The target is the bacterial 16S rRNA (guanine(966)-N(2))-methyltransferase RsmD.

Target sequence: MQILAGRYKGITIYTSTKIPYRPTKSRVRKSVFDKLQSFQFHSVLDLFAGSGIMGFEAASRGGSEITFIEKHTLAFLELKRNAKKFSYTEFNFKRANVLNTINRFGKYDLIFADPPYGTFNLEAMAKTILEHLNKNGKFVLECEKSQKPFSDAEYADYGDTRILTWTNK

Starting minibinder sequence: MTEYEKVEAIQNRVSDEMLAFLERARKRIAEEYGFDPDNFEVLDYFTPEEREEFNRYMDISHRLRKRADALQ

Backbone model:
Amino acid sequence: MQILAGRYKGITIYTSTKIPYRPTKSRVRKSVFDKLQSFQFHSVLDLFAGSGIMGFEAASRGGSEITFIEKHTLAFLELKRNAKKFSYTEFNFKRANVLNTINRFGKYDLIFADPPYGTFNLEAMAKTILEHLNKNGKFVLECEKSQKPFSDAEYADYGDTRILTWTNK
Amino acid sequence: MTEYEKVEAIQNRVSDEMLAFLERARKRIAEEYGFDPDNFEVLDYFTPEEREEFNRYMDISHRLRKRADALQ
Repeated sequence: MQILAGRYKGITIYTSTKIPYRPTKSRVRKSVFDKLQSFQFHSVLDLFAGSGIMGFEAASRGGSEITFIEKHTLAFLELKRNAKKFSYTEFNFKRANVLNTINRFGKYDLIFADPPYGTFNLEAMAKTILEHLNKNGKFVLECEKSQKPFSDAEYADYGDTRILTWTNK
Repeated sequence: MTEYEKVEAIQNRVSDEMLAFLERARKRIAEEYGFDPDNFEVLDYFTPEEREEFNRYMDISHRLRKRADALQ
């Protein structure tokens, strides 16, 4: 996987066949960040980070402080190894289950979440996450296309993937 | 510090030790086989001793995760 644009354009994120990453999101990632191009952000939280590609892309596009939450041991270690390539950016790593640690979060300009499918309390989780946005901050949630938008989310569809976006006004 | 925070600190230290272990193994293997140090499956080239140490780290990491989850 490669960073698409910004300060770190073309940096390769190492992946391993030993790690059960979710499928690549290059088309979705490009579209999400194209829609964010006028939004100034510094602090970023990447929930359910996986390979960290969303957080690393955000670093490339202006994020100065990126926090990754990842519970999988090998994925977490690969996050730390890959982060060494992003020398101008501050990284924080939390090896944790998001649902167990959500109340320990600070506030952020931009939050990404790509939770495992089948979470029937997605709306409750999102409402809690929205409390952790700075003023004018944005929360971007990846979900299945069948998920109806809620709490005034904007949405965009990419095949079977739906992206919900909130802004804290 | 809460007991959860103590376990979290230990997890961080173990993770840093694991990363350092993997970096040492990666360097040794890349030099021995002439690999690009950034582009190969390190887990496929362990010595028996490295495999044993890796498995011990994985076991410790698993136990720490279980303990942290029990403290939620």

Every structure and binding outcome described here was computed rather than measured.

## Variant 1: F46Y

F46Y was expected to hurt binding relative to the starting design, which remained the reference, meaning the best design so far. The change added a hydroxyl to a binder loop residue, but neither Phe46 nor Tyr46 held a lasting contact with the target. Elsewhere, binder Glu8 gained a salt bridge to target Lys94, and binder Glu41 shifted its packing from target Ser16 to Lys18. These differences did not explain the result.

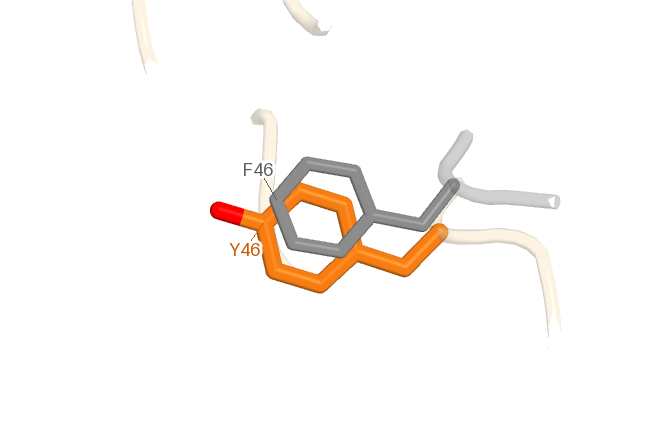
F46Y, with the old side chain in gray and the new in orange; target residues, blue in the close-ups, are too distant to appear here. These views use one predicted model apiece and draw its polar contacts as dashes; a bond that most other predictions lack is treated as absent in the text.

## Variant 2: L19D/F54Y

L19D/F54Y was strongly disfavored by the calculation, which could not place the binder reliably. In the reference, Leu19 in the binder's first helix grazed target Leu77, Lys80, Arg81 and Lys84, while Phe54 in its second helix lay against target Leu74. Aspartate might seem suited to such basic neighbors, but it is a poor helix former, and the tyrosine may have brought a hydroxyl into a nonpolar contact. Either change could have been responsible.

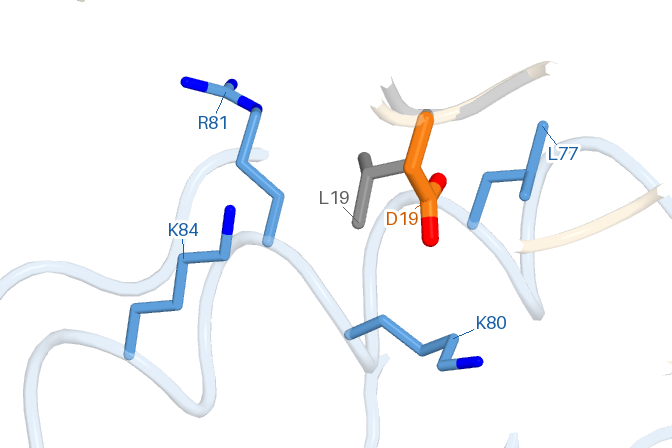
L19D overlaid on the reference pose, beside target Leu77, Lys80, Arg81 and Lys84.

## Variant 3: S15F/R26D

S15F/R26D was expected to reduce affinity greatly, and no dependable binding mode emerged. Both positions lie in the binder's first helix, where Ser15 had rested against target Phe76 and Arg26 had sat near the similarly charged target Arg81. Reversing that charge looked reasonable electrostatically, whereas phenylalanine demanded much more room than serine. This pair alone could not separate the two effects.

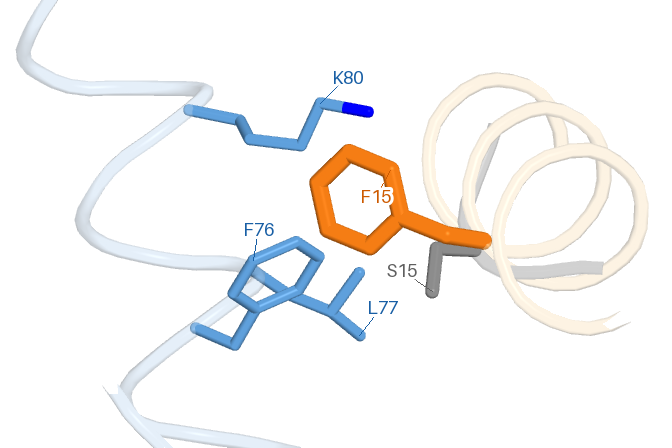
S15F superimposed on the reference pose, with target Phe76, Leu77 and Lys80.

## Variant 4: Q11H/M18F

Q11H/M18F left predicted binding about the same and was not kept. In the binder's first helix, Gln11 had only brushed target Arg95, whereas His11 packed against it and formed a hydrogen bond. Binder Phe18 covered target Thr73 and Leu77, as Met18 had. The salt bridge from binder Glu8 to target Lys94 also appeared, and binder Glu23 met target Arg81, so added contacts did not necessarily make a better design.

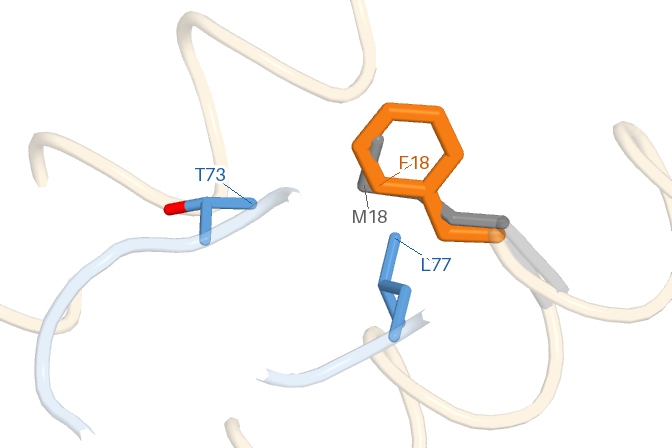
M18F next to target Thr73 and Leu77.

## Variant 5: Y4R

With Y4R, the modelled interface deteriorated. Tyr4, near the start of the binder's first helix, had leaned on target Arg104. Arg4 still did so, but now two positive charges lay close together. An aromatic ring is generally a good partner for arginine, and exchanging it for a repulsive group probably outweighed a new salt bridge between binder Glu23 and target Arg81.

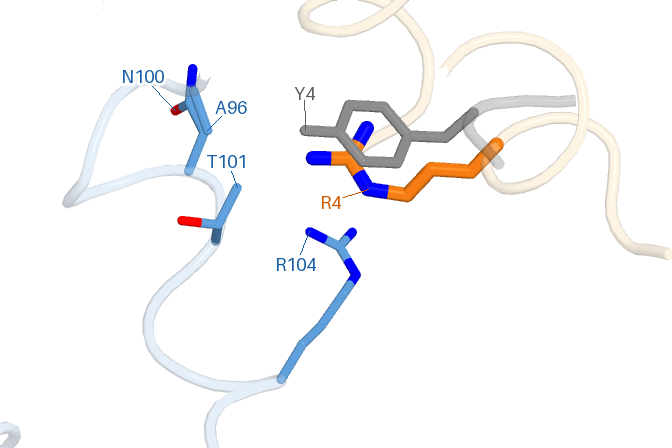
Y4R with target Ala96, Asn100, Thr101 and Arg104.

## Variant 6: S15F

S15F on its own was expected to hurt binding severely. Where binder Ser15 had packed against target Phe76, the ring also reached Leu77 and Arg95. However, binder Met18 lost its contact with target Thr73, suggesting that the added bulk disturbed the neighboring fit. S15F could therefore account for much of the decline in variant 3, although the effect of R26D remained unknown.

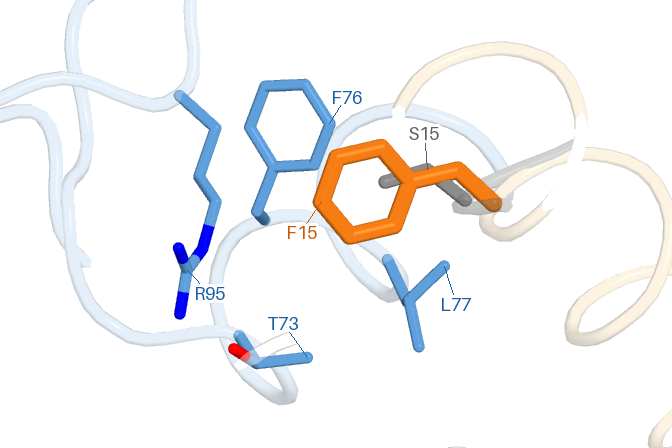
S15F among target Thr73, Phe76, Leu77 and Arg95.

## Variant 7: L19M/L43F

The pair L19M/L43F was disfavored by the calculation. Binder Met19 settled against target Lys80, which leucine had only skimmed. In the binder's loop, Phe43 kept the contact of Leu43 with target Lys18 and extended to Leu74. Both changes added packing, so the contacts offered no clear reason for the decline, and neither change could be singled out.

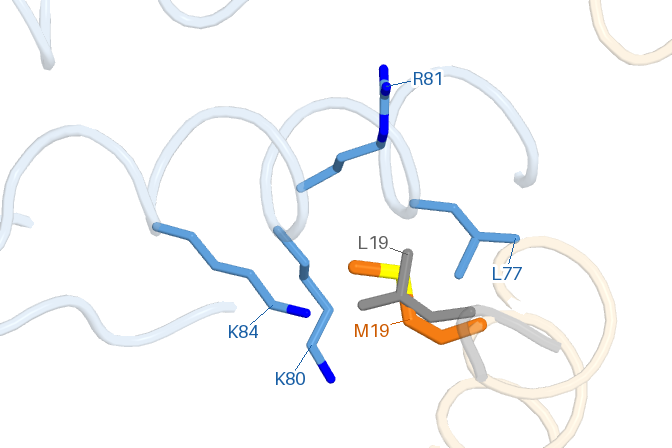
L19M beside target Leu77, Lys80, Arg81 and Lys84.

## Variant 8: M18L/D69N

For M18L/D69N, a large reduction in affinity was expected, and the binder's placement became uncertain. Binder Met18 had covered target Thr73 and Leu77, while Asp69, in the binder's second helix, had been at the edge of contact with target Asn97 and Asn100. Leucine branches and has less reach than methionine, and asparagine removes a negative charge. Both changes looked conservative, and it was unclear which mattered.

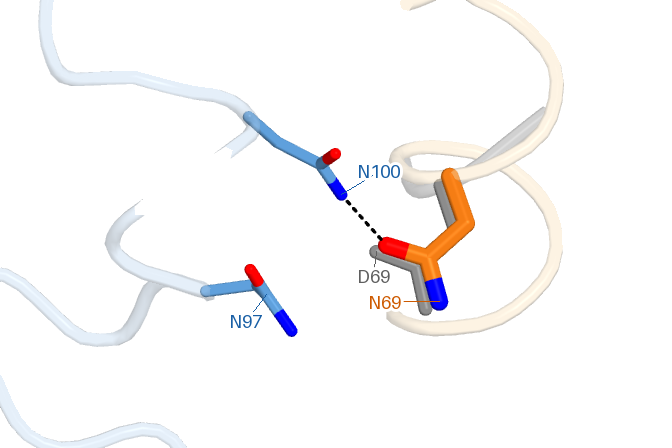
D69N near target Asn97 and Asn100.

## Variant 9: R65T

R65T was expected to enhance affinity greatly, and this variant became the reference. Arg65, in the binder's second helix, had donated a hydrogen bond to the backbone of target Arg95. Thr65 also hydrogen-bonded to Arg95, and binder Glu8 gained its salt bridge with target Lys94.

That bridge had also appeared in disfavored variants, so it was unlikely to be the main cause. More plausibly, the benefit came from removing a positive charge beside a basic stretch of the target while keeping a contact there.

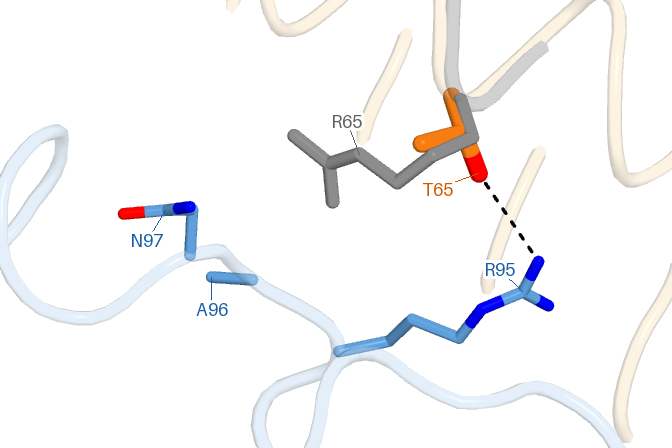
R65T alongside target Arg95, Ala96 and Asn97.

## Variant 10: M18F/Q72A

With M18F/Q72A, the modelled interface improved, and both changes joined R65T in the reference. Binder Phe18 retained methionine's partners, target Thr73 and Leu77. At the binder's C terminus, Ala72 touched target Asn100, as Gln72 had. Binder Tyr4 gained packing against target Thr101, while binder Ser61 lost a hydrogen bond to target Arg95.

A rigid ring and a short alanine may have made similar contacts with less side-chain freedom to lose. Neither change was tested alone, however, and M18F had brought no net gain alongside Q11H, so the credit belonged to the pair.

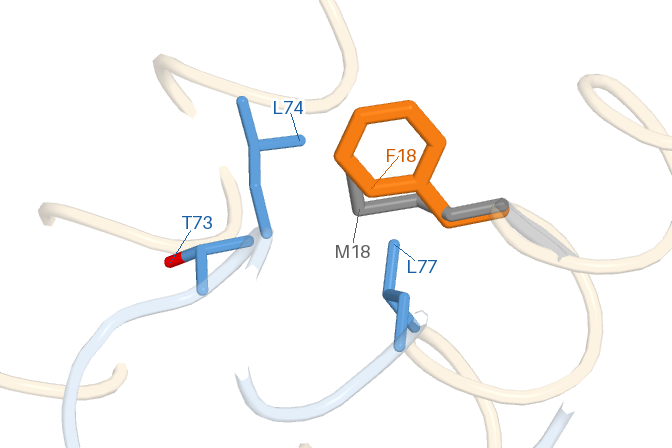
M18F with target Thr73, Leu74 and Leu77.

## Variant 11: F40N

F40N was expected to reduce affinity. Phe40, in the binder's loop, had no persistent partner on the target. Asn40 lay against target Thr15 and Ser16 and formed hydrogen bonds to Arg81 and the Thr15 backbone. Meanwhile, binder Asn39 lost target Tyr14, and binder Glu41 lost both its packing and its hydrogen bond with target Ser16. The phenylalanine may have supported a loop shape that let its neighbors engage.

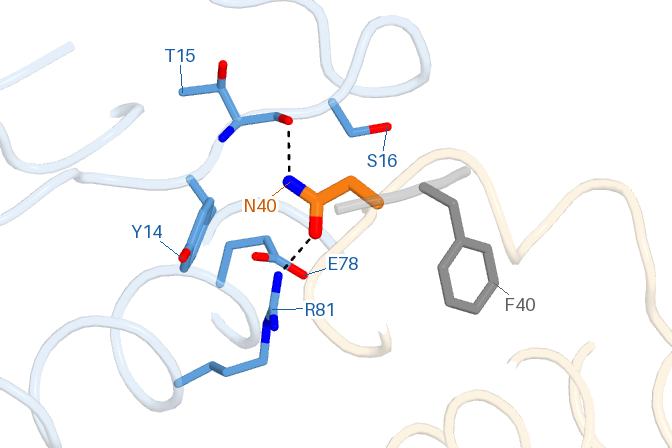
F40N, with the old binder laid onto the new pose, near target Tyr14, Thr15, Ser16, Glu78 and Arg81.

## Variant 12: E8W/L19Y

E8W/L19Y made the modelled interface deteriorate sharply. In the reference, both residues of the binder's first helix had touched the target only lightly. Trp8 now pressed against target Lys94, and Tyr19 against target Arg81 and Lys84. The binder shifted, and its loop residues Asp38 and Asn39 came away from target Tyr14. Accommodating one or both large rings may have cost the fit of the loop.

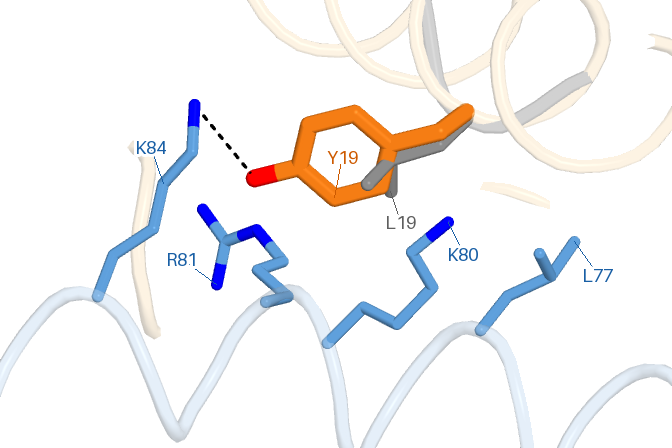
L19Y among target Leu77, Lys80, Arg81 and Lys84.

## Variant 13: N39S

N39S was essentially neutral in the calculation, so the reference kept Asn39. The shorter serine gave up this loop position's contact with target Tyr14. Binder Glu41 gained a hydrogen bond to target Thr17 and packing against Lys18, and binder Arg26 came against target Arg81. These gains may have compensated, or the lost contact may have contributed little.

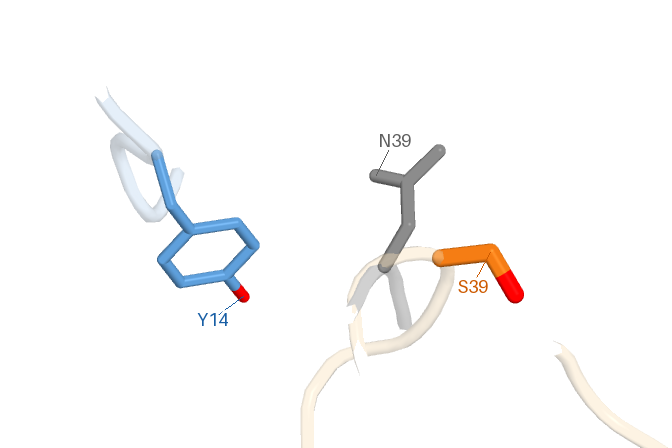
N39S beside target Tyr14.

## Variant 14: T65F

T65F was favored by the calculation and was carried into the reference. By this stage, binder Thr65 made only glancing contact with target Arg95, whereas Phe65 spread across target Lys71, Arg95 and Ala96. Binder Ser15 and Glu41 gained hydrogen bonds to target Lys80 and Thr17, respectively, and binder Leu19 met target Arg81, although binder Tyr4 left target Thr101.

Lysine and arginine have long hydrocarbon segments on which a ring can rest. Phenylalanine probably preserved threonine's advantage of being uncharged while covering more of this surface.

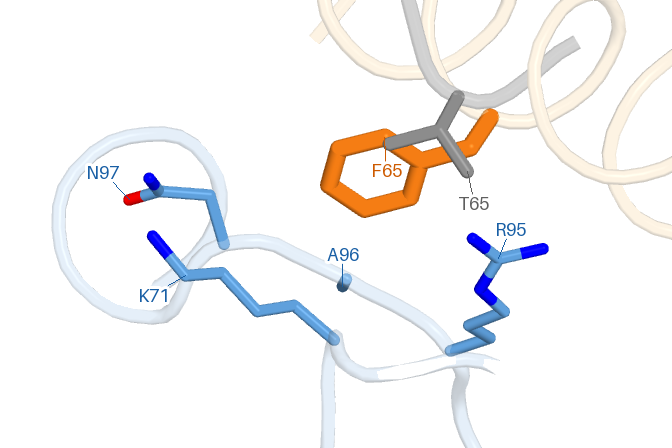
T65F with target Lys71, Arg95, Ala96 and Asn97.

## Variant 15: S61Y/D69S

S61Y/D69S, in the binder's second helix, was expected to hurt binding substantially. Tyr61 kept the backbone hydrogen bond that Ser61 made with target Arg95 in the current reference, and added packing against Thr73, Phe76 and Arg95. Ser69 scarcely reached target Asn100, giving up the hydrogen bond and packing of Asp69, and binder Met58 lost target Leu74. Crowding by the tyrosine, the lost polar contact or both could have been the cause.

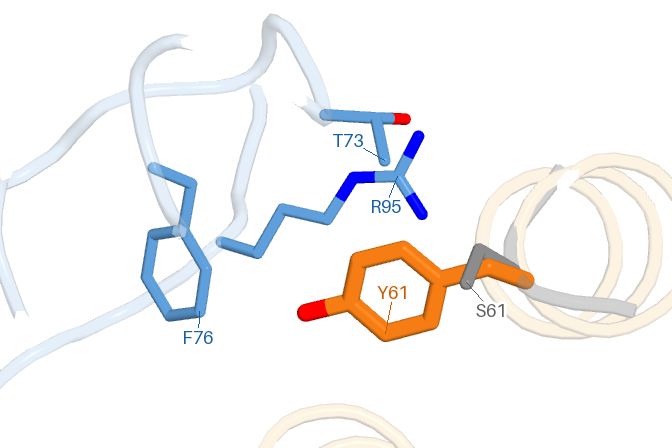
S61Y next to target Thr73, Phe76 and Arg95.

## Variant 16: S15W

S15W was heavily disfavored by the calculation. Binder Ser15 had rested on target Phe76 and hydrogen-bonded to Lys80, whereas Trp15 contacted Thr73, Phe76, Leu77 and Arg95 without that bond. Despite some gains elsewhere, binder Asp16 lost its salt bridge to target Lys80, and binder Phe18 and Leu19 parted from target Thr73 and Arg81, respectively. As with S15F, a large ring disrupted the contacts around it, suggesting that this site had room only for a small residue.

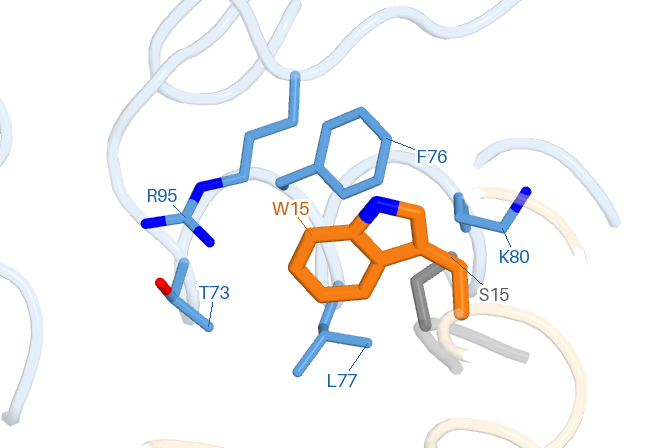
S15W among target Thr73, Phe76, Leu77, Lys80 and Arg95.

## Variant 17: Q11Y/D44W

With Q11Y/D44W, the modelled interface deteriorated greatly. Binder Gln11 had hydrogen-bonded to the backbone of target Arg95, and Tyr11 still bonded to that residue while packing against it and Phe76. In the binder's loop, Trp44 found no stable contact to replace the salt bridge from Asp44 to target Lys18. Binder Asp38 also moved toward target Ser16, losing Tyr14 and a salt bridge to Arg81. The loss of these charge pairs was a plausible cause, though crowding by Tyr11 could not be excluded.

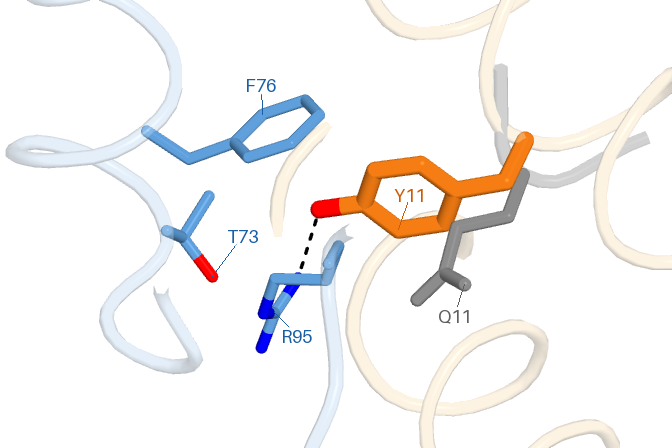
Q11Y beside target Thr73, Phe76 and Arg95.

## The resulting design

The best design overall was variant 14, which carried M18F/R65F/Q72A relative to the starting sequence and was strongly favored over it by the calculation. Its interface was predicted with confidence.

Final sequence: MTEYEKVEAIQNRVSDEFLAFLERARKRIAEEYGFDPDNFEVLDYFTPEEREEFNRYMDISHRLFKRADALA

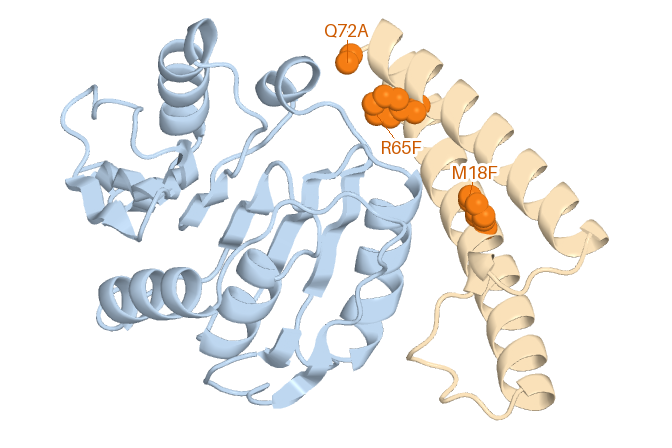
The whole final complex, with the target in pale blue, the binder in pale orange and side chains that differ from the start as orange spheres.

On this lysine- and arginine-rich face of RsmD, the predictions most clearly favored an uncharged residue at binder position 65, with phenylalanine against target Lys71, Arg95 and Ala96 the best of those tried. They also favored tyrosine over arginine at position 4, beside target Arg104, and the small serine at position 15, against target Phe76. Binder Phe18, on target Thr73 and Leu77, and binder Ala72, by target Asn100, were favored as a pair.

Other features of the favored design were retained without being tested singly. The binder's hydrophobic Phe54 and Met58 covered target Leu74, and its Leu19 lay along target Lys80 and Arg81. Its acidic Glu8, Asp16, Asp38 and Asp44 paired with target Lys94, Lys80, Arg81 and Lys18, respectively. Hydrogen bonds linked binder Gln11 and Ser61 to target Arg95, binder Glu41 to target Ser16 and Thr17, and binder Asp69 to target Asn100.

The predictions argued against positive charge at binder positions 4 and 65, large rings at position 15, and more polar replacements for the loop's Phe40 and Phe46, even though these two made no steady contact with the target. Every pair that replaced binder Leu19 was disfavored as well. Added bulk tended to be favored only where the surrounding packing and salt bridges largely survived.